# Substitutions in a nanobody against an SCP2 domain-containing protein

The target was an SCP2 domain-containing protein from Rhodobacterales: MSTTLQDIADRVAPVLATSTNEKSLKIDCGADGIMVLDRQEVAMEDRPAECTIKISLENLKKLLKGQLNPMTGVMMGKMKVSGNPSAAMELAKFLK

The starting binder was a nanobody (VHH) of 123 residues: EVQLVESGGGLVQAGGSLRLFCAASGFAVSDDAMSWLRQAPGKRREWVALIDRYGLTDYADSVKDRFTISRDNAKNTVSLQMNSLKPEDTAIYFCARLARISDGGIVRLKVYWGQGTQVTVSS

Predicted structure:
């Protein structure tokens, strides 16, 4: 059974819950779902965030395993970043 | 009424093994994702291992191949087998329940914590 977006959210939620994060990040995996990290909470529904990353679930898994370079991923069209990219930089540490 | 109680922590020499247990009450451990996290002195709490409701497991890179998470539905416990322990594994280890909560039409993850059990690995 392959990793789902819910599985990734389950890994992030407890770490985020104990953080002092004040940023928000939406990860939009299309048909595989949407995950929003907002301050200390994880929501599994679409809602506004300071930064949005549109990425396939498969490419998200590669990104989190260090198998996809973020700069290369954007250049090759494997992910699209919109909004305030500092939120993505701040919140990336909770996704590993 | 939800309770998570960790046990099995202690002092062990580097290279040794420990098995942690998390006894759950107020819910079935098979219904939700369950996780182990740890907090070393002066550091943020970090994720260690996860077992989802379907039994799929995953691990932080720092513990992969040394730690094994498992679930005993009959005893309603989650355990963490820790082998080849290193001094950097020294931490308070927490069991966590990752419950999906629908509130106002928004599905959120709510995290329930145990009190933690101390693991100390001497060099």
């Amino acid at each position: 059974m392959s990793t789902t977006l819910q599985d990734i959210a389950d890994r992030v939620a407890p770490v985020l819950a104990t953080s002092t994060n004040e940023k928000s990040l939406k990860i939009d995996c299309g048909a595989d779902g949407i995950m929003v990290l907002d301050r200390q909470e994880v929501a599994m529904e679409d809602r506004p965030a300071e930064c949005t990353i549109k990425i396939s679930l498969e490419n998200l898994k590669k990104l989190l395993k260090g198998q996809l370079n973020p700069m290369t991923g954007v250049m090759m069209g494997k992910m699209k970043v919109s909004g305030n990219p500092s939120a993505a930089m701040e919140l990336a540490k909770f996704l590993k | 009424e939800v309770q998570l109680v960790e046990s099995g922590g202690g002092l062990v020499q580097a290279g040794g093994s420990l098995r942690l247990f998390c006894a759950a009450s107020g819910f079935a451990v098979s219904d939700d994702a369950m996780s182990w996290l740890r907090q070393a002195p002066g550091k943020r709490r970090e994720w260690v291992a996860l077992i989802d409701r379907y039994g799929l497991t995953d691990y932080a890179d720092s513990v992969k191949d040394r730690f094994t998470i498992s679930r005993d539905n009959a005893k309603n416990t989650v355990s963490l087998q820790m082998n080849s322990l290193k001094p950097e594994d020294t931490a308070i280890y927490f069991c966590a329940r990752l419950a999906r909560i629908s509130d106002g039409g928004i599905v959120r993850l709510k995290v329930y914590w145990g009190q933690g059990t101390q693991v100390t690995v001497s060099s």

The site centered on a target helix running through Q6, D7, D10, R11, A13, P14 and T18, with a neighboring strand and loop that included E41, V42 and M44. The nanobody met this surface with all three CDRs and several framework residues. Numbering is sequential along each chain and follows no antibody scheme. All structures and effects on binding were computed, and none was tested by experiment.

Each candidate was made from the working design, the best one up to that point, and compared with it.

1. R108→Y, in CDR3, ranked lower than the starting design. The arginine had formed a salt bridge with target E41, which a neutral tyrosine cannot do. Losing that pairing may have mattered, but the candidate had no reliable pose in which to check.

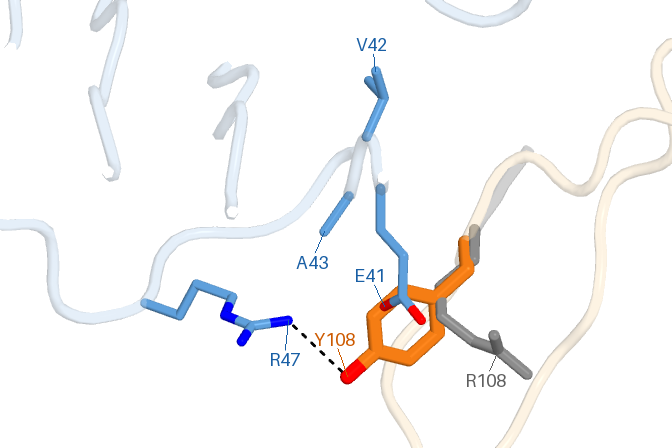
R108→Y near target E41, V42, A43 and R47, with the old side chain gray, the new one orange and target residues blue. Here and below, any dashes link polar atoms that lie close in one sampled model; only those that persist from model to model count as bonds in the text.

2. L50→Y in CDR2 and V111→W in CDR3 together gave a poorer predicted binder. L50 had rested against target D10, and V111 against target A13 and P14. Large rings may have crowded the helix, although the modeled complex was uncertain and neither substitution was tested alone.

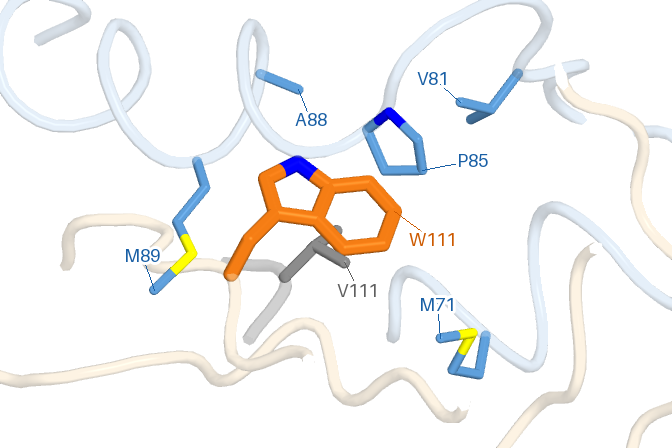
V111→W, with the old binder laid onto the new pose and target M71, V81, P85, A88 and M89 drawn.

3. The CDR2 pair L50→E and L56→T came out behind in the prediction. L56 had only grazed target M1 and S2, whereas L50 lay against target D10. A glutamate beside that aspartate could be repelled, but with two changes and no dependable pose this remained an inference.

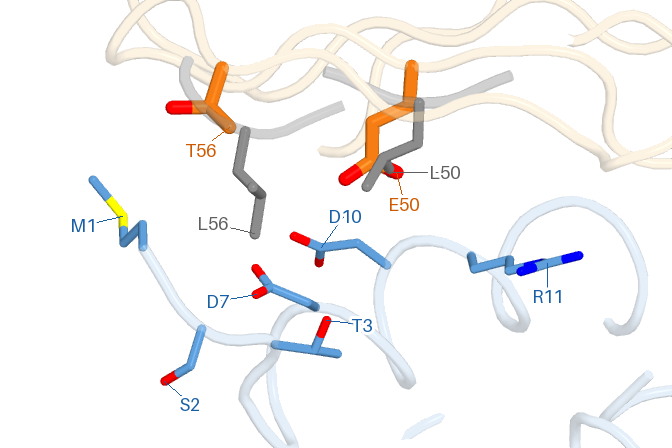
L50→E and L56→T with target M1, S2, T3, D7, D10 and R11.

4. L50→I, on its own, was a predicted loss. Isoleucine keeps leucine's size and hydrophobicity but branches nearer the backbone, so the fit against target D10 may depend on shape. The candidate could not be placed on the target with confidence.

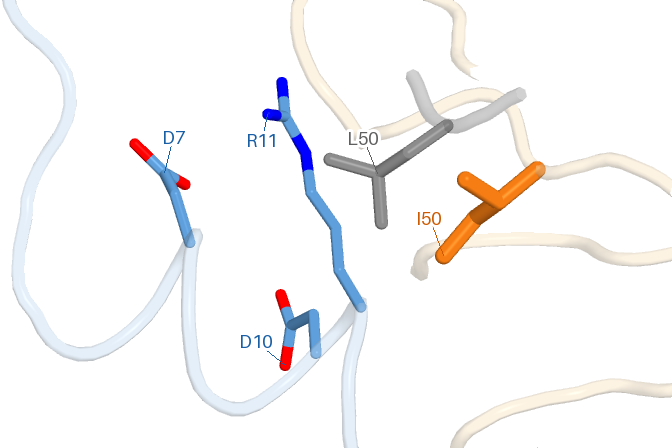
L50→I beside target D7, D10 and R11.

5. With R100→S in CDR3, the nanobody ranked lower. The long arginine had leaned on target Q6, which serine would probably struggle to reach. The new pose was too uncertain to confirm this.

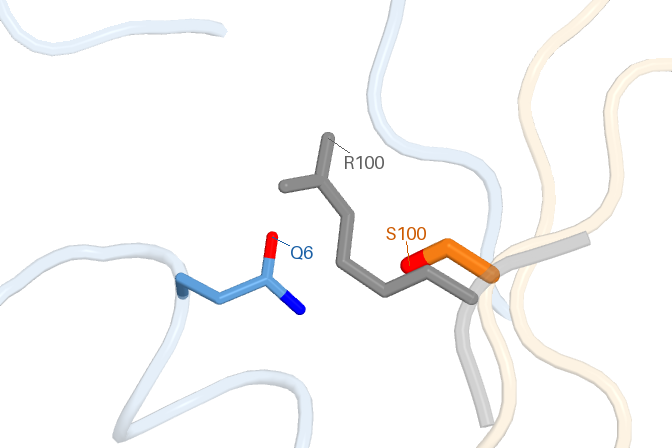
R100→S and target Q6.

6. Combining A33→K in CDR1 with L50→P in CDR2 produced a predicted loss. Both original residues had touched target D10. Lysine might pair with that acid but needs much more room than alanine, while proline can distort the backbone. No trustworthy pose emerged to distinguish these effects, and the starting sequence remained the working design.

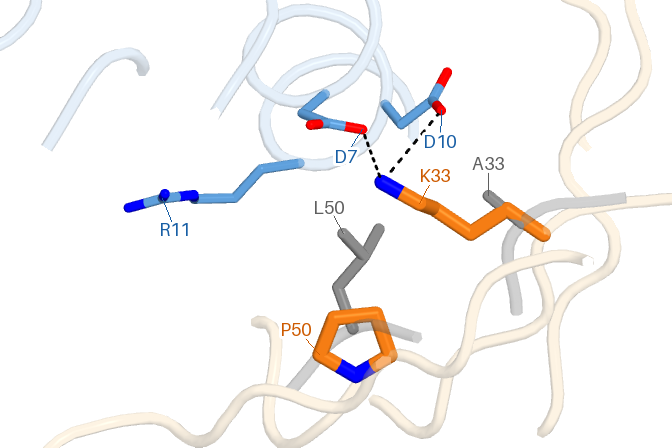
A33→K and L50→P near target D7, D10 and R11.

7. D52→N, in CDR2, ranked far higher. The aspartate had sat close to target D7, putting two negative charges together. Asparagine, similar in size but neutral and able to donate a hydrogen bond, made one to D7. Exchanging repulsion for attraction probably explained the large predicted gain, and N52 was carried forward.

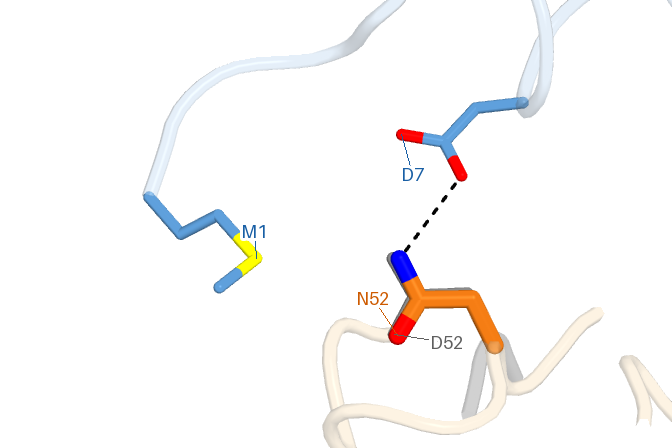
D52→N with target M1 and D7.

8. L98→V, in CDR3, made a better predicted binder. Valine sat against target D10 and P14 just as leucine had, so the contacts alone did not explain the result. The shorter side chain may have fitted more easily against the helix. V98 joined N52 in the working design.

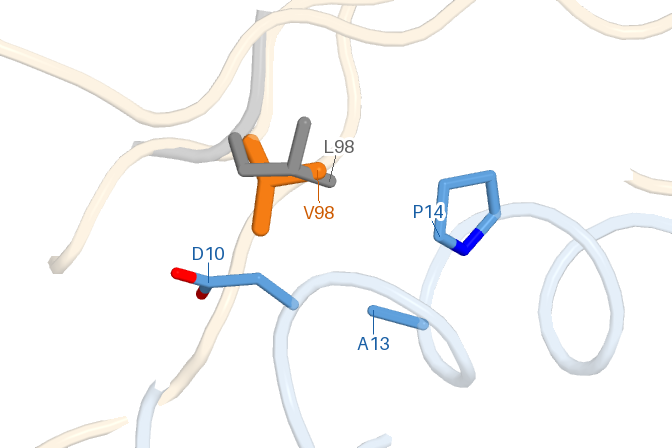
L98→V beside target D10, A13 and P14.

9. L56→I, in CDR2, left the ranking about unchanged. Both side chains lay against target M1, suggesting that this contact at the end of the target chain was indifferent to branching. The working design kept L56.

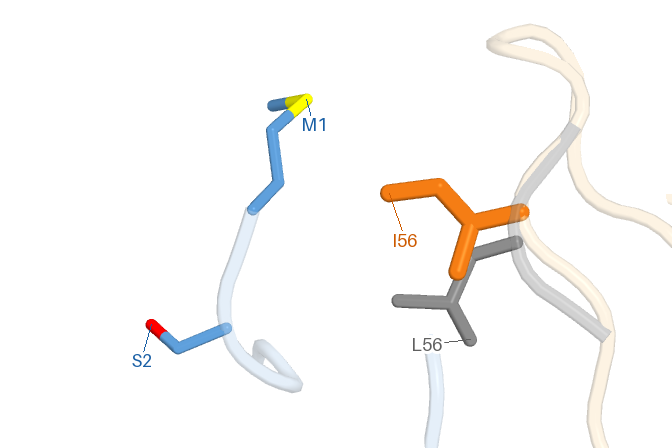
L56→I near target M1 and S2.

10. L109→Y, in CDR3, came out about level with the working design. Leucine had nestled among target A9, A13 and V42, with a backbone-to-backbone hydrogen bond to V42. Tyrosine kept all of this, also touched target D10 and M44, and hydrogen-bonded to D10 and the backbone of target Q6. Next door, binder R108 gained a salt bridge to target E45 but lost its packing against target E41. The added contacts brought no clear predicted benefit, so L109 stayed.

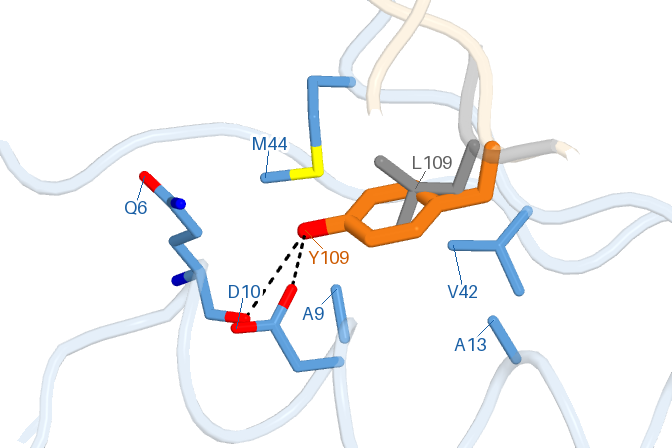
L109→Y among target Q6, A9, D10, A13, V42 and M44.

11. D58→Y, in CDR2, made little difference to the prediction. D58 had formed a salt bridge with target R11 in the starting complex, but only brushed it in the working design. Tyrosine lay against target T3 and D7 and hydrogen-bonded to D7, while binder V111 lost contact with target A17. These changes may have offset each other, and the substitution was not kept.

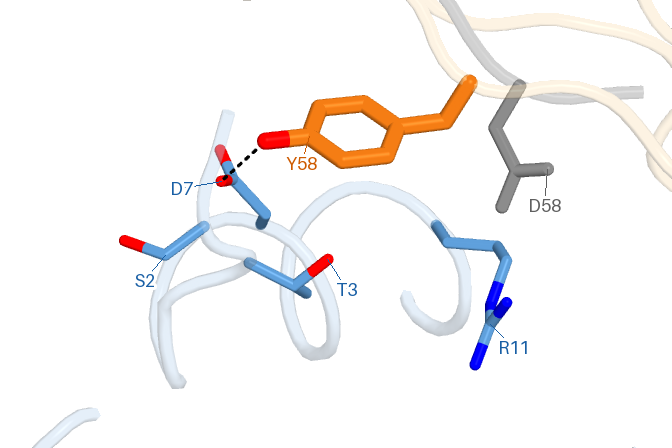
D58→Y with target S2, T3, D7 and R11.

12. L109→G ranked far lower. Glycine retained only a faint contact with target V42, losing leucine's packing against target A9, A13 and V42 along with the backbone hydrogen bond. Binder R100 gained a salt bridge to target D10, and binder V111 parted from target A17. Since tyrosine had been tolerated, this position seemed to need a sizable side chain between the target's helix and strand.

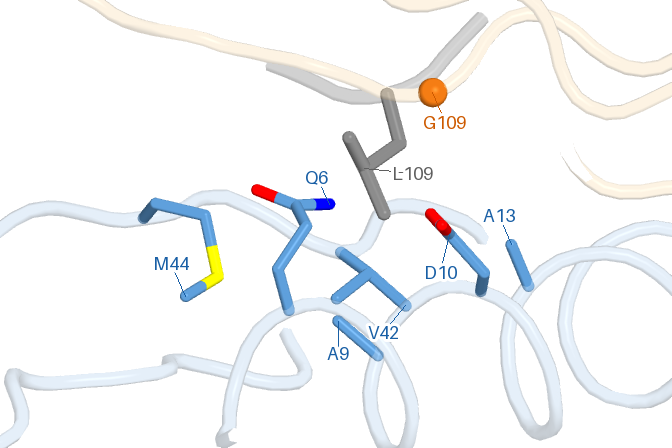
L109→G among target Q6, A9, D10, A13, V42 and M44.

13. V98→K caused a large predicted loss. Valine had fitted against target D10 and P14, and the lysine candidate yielded no reliable pose. Despite the nearby acid, a long, charged side chain was probably hard to accommodate where valine had outranked leucine.

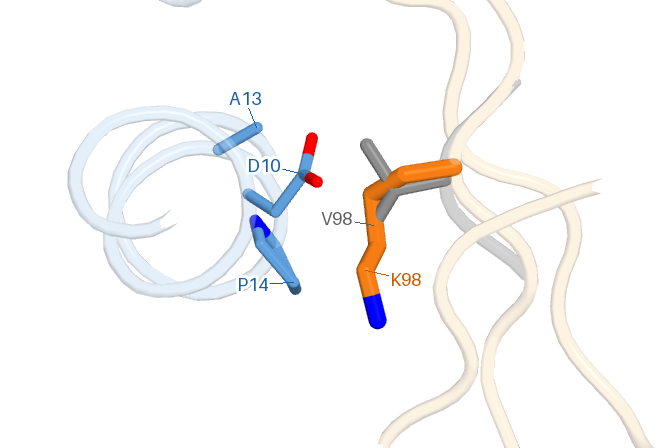
V98→K near target D10, A13 and P14.

14. The CDR3 pair V98→Y and R108→K came out far behind in the prediction. Tyrosine touched target D10, A13 and P14 and hydrogen-bonded to the D10 backbone. Lysine preserved the packing and salt bridge with target E41 but lay near the positive target R47. Binder N52 gained packing against target D7, while binder R45, I106 and V111 lost contact with target T18, E45 and A17, respectively. A bulky ring shifting the interface would fit the other results at position 98, but charge repulsion at 108 could also have contributed.

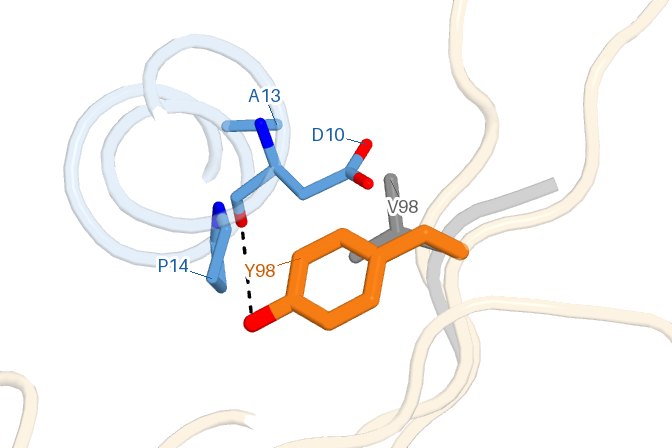
V98→Y beside target D10, A13 and P14.

15. L50→F together with V111→W gave a much poorer predicted binder. Phenylalanine kept leucine's contacts with target D10 and R11 and reached target D7, against which binder N52 now also packed. Tryptophan retained target P14 and A17 but lost A13. As in candidate 2, two aromatic rings may have been too bulky for this face of the helix, though their separate effects were unknown.

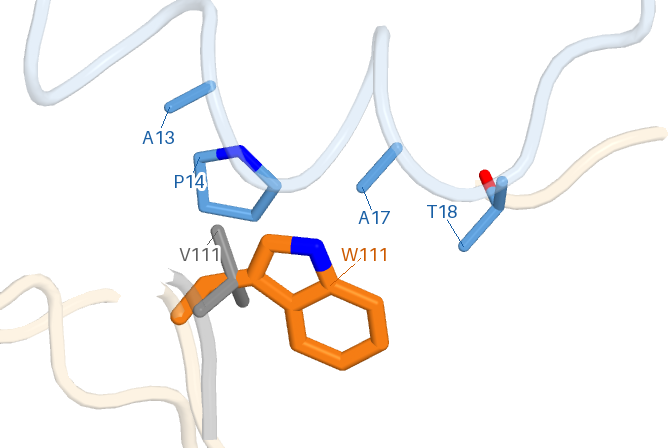
V111→W with target A13, P14, A17 and T18.

16. I106→S and V107→K, neighbors in CDR3, came out ahead in the prediction. Isoleucine had rested against target E45, whereas serine hydrogen-bonded to both E45 and target R47. Lysine gave up valine's packing against target M44, kept the backbone-to-backbone hydrogen bond with it, and added a backbone hydrogen bond to target E45. Polar residues may suit this charged loop better, although neither substitution could be credited alone. Both were kept.

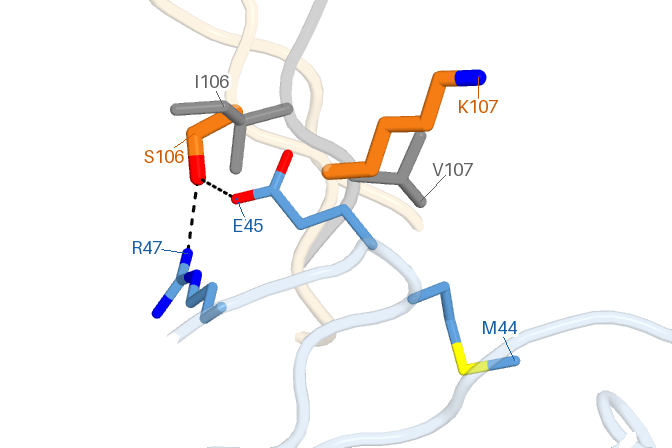
I106→S and V107→K near target M44, E45 and R47.

The best design overall carried D52→N, L98→V, I106→S and V107→K. It ranked far higher than the start, and its interface was predicted with confidence.

Its sequence was: EVQLVESGGGLVQAGGSLRLFCAASGFAVSDDAMSWLRQAPGKRREWVALINRYGLTDYADSVKDRFTISRDNAKNTVSLQMNSLKPEDTAIYFCARVARISDGGSKRLKVYWGQGTQVTVSS

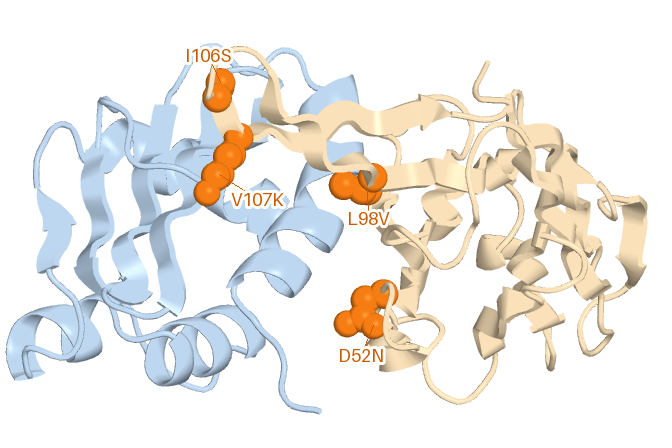
The whole final complex, with the target pale blue, the binder pale orange and side chains that differ from the start shown as orange spheres.

Along the target helix, the predictions favored a neutral hydrogen-bond donor at binder position 52, facing target D7, and a compact hydrophobic residue at 98, against target D10 and P14. Leucine was preferred at binder position 50, where even isoleucine ranked lower. Binder A33 and V111 also lay on this helix, but were changed only in pairs. Framework residues L37, R45, W47 and W113 covered the target from R11 to T18 and were never varied.

Toward the strand and loop, the predictions favored a large side chain at binder position 109, either leucine or tyrosine, with its backbone bonded to target V42. They also favored the polar pair S106 and K107 facing target M44, E45 and R47. Arginine outranked tyrosine at 108, beside target E41, and outranked serine at 100, beside target Q6. Binder positions 56 and 58 each tolerated a replacement.

The features to avoid, on these predictions, were an acid facing target D7, a long or bulky residue at 98, glycine at 109, and aromatic rings at both 50 and 111. Additional contacts did not by themselves raise the ranking, and matching the size and charge of each side chain to its patch of the target appeared to matter more.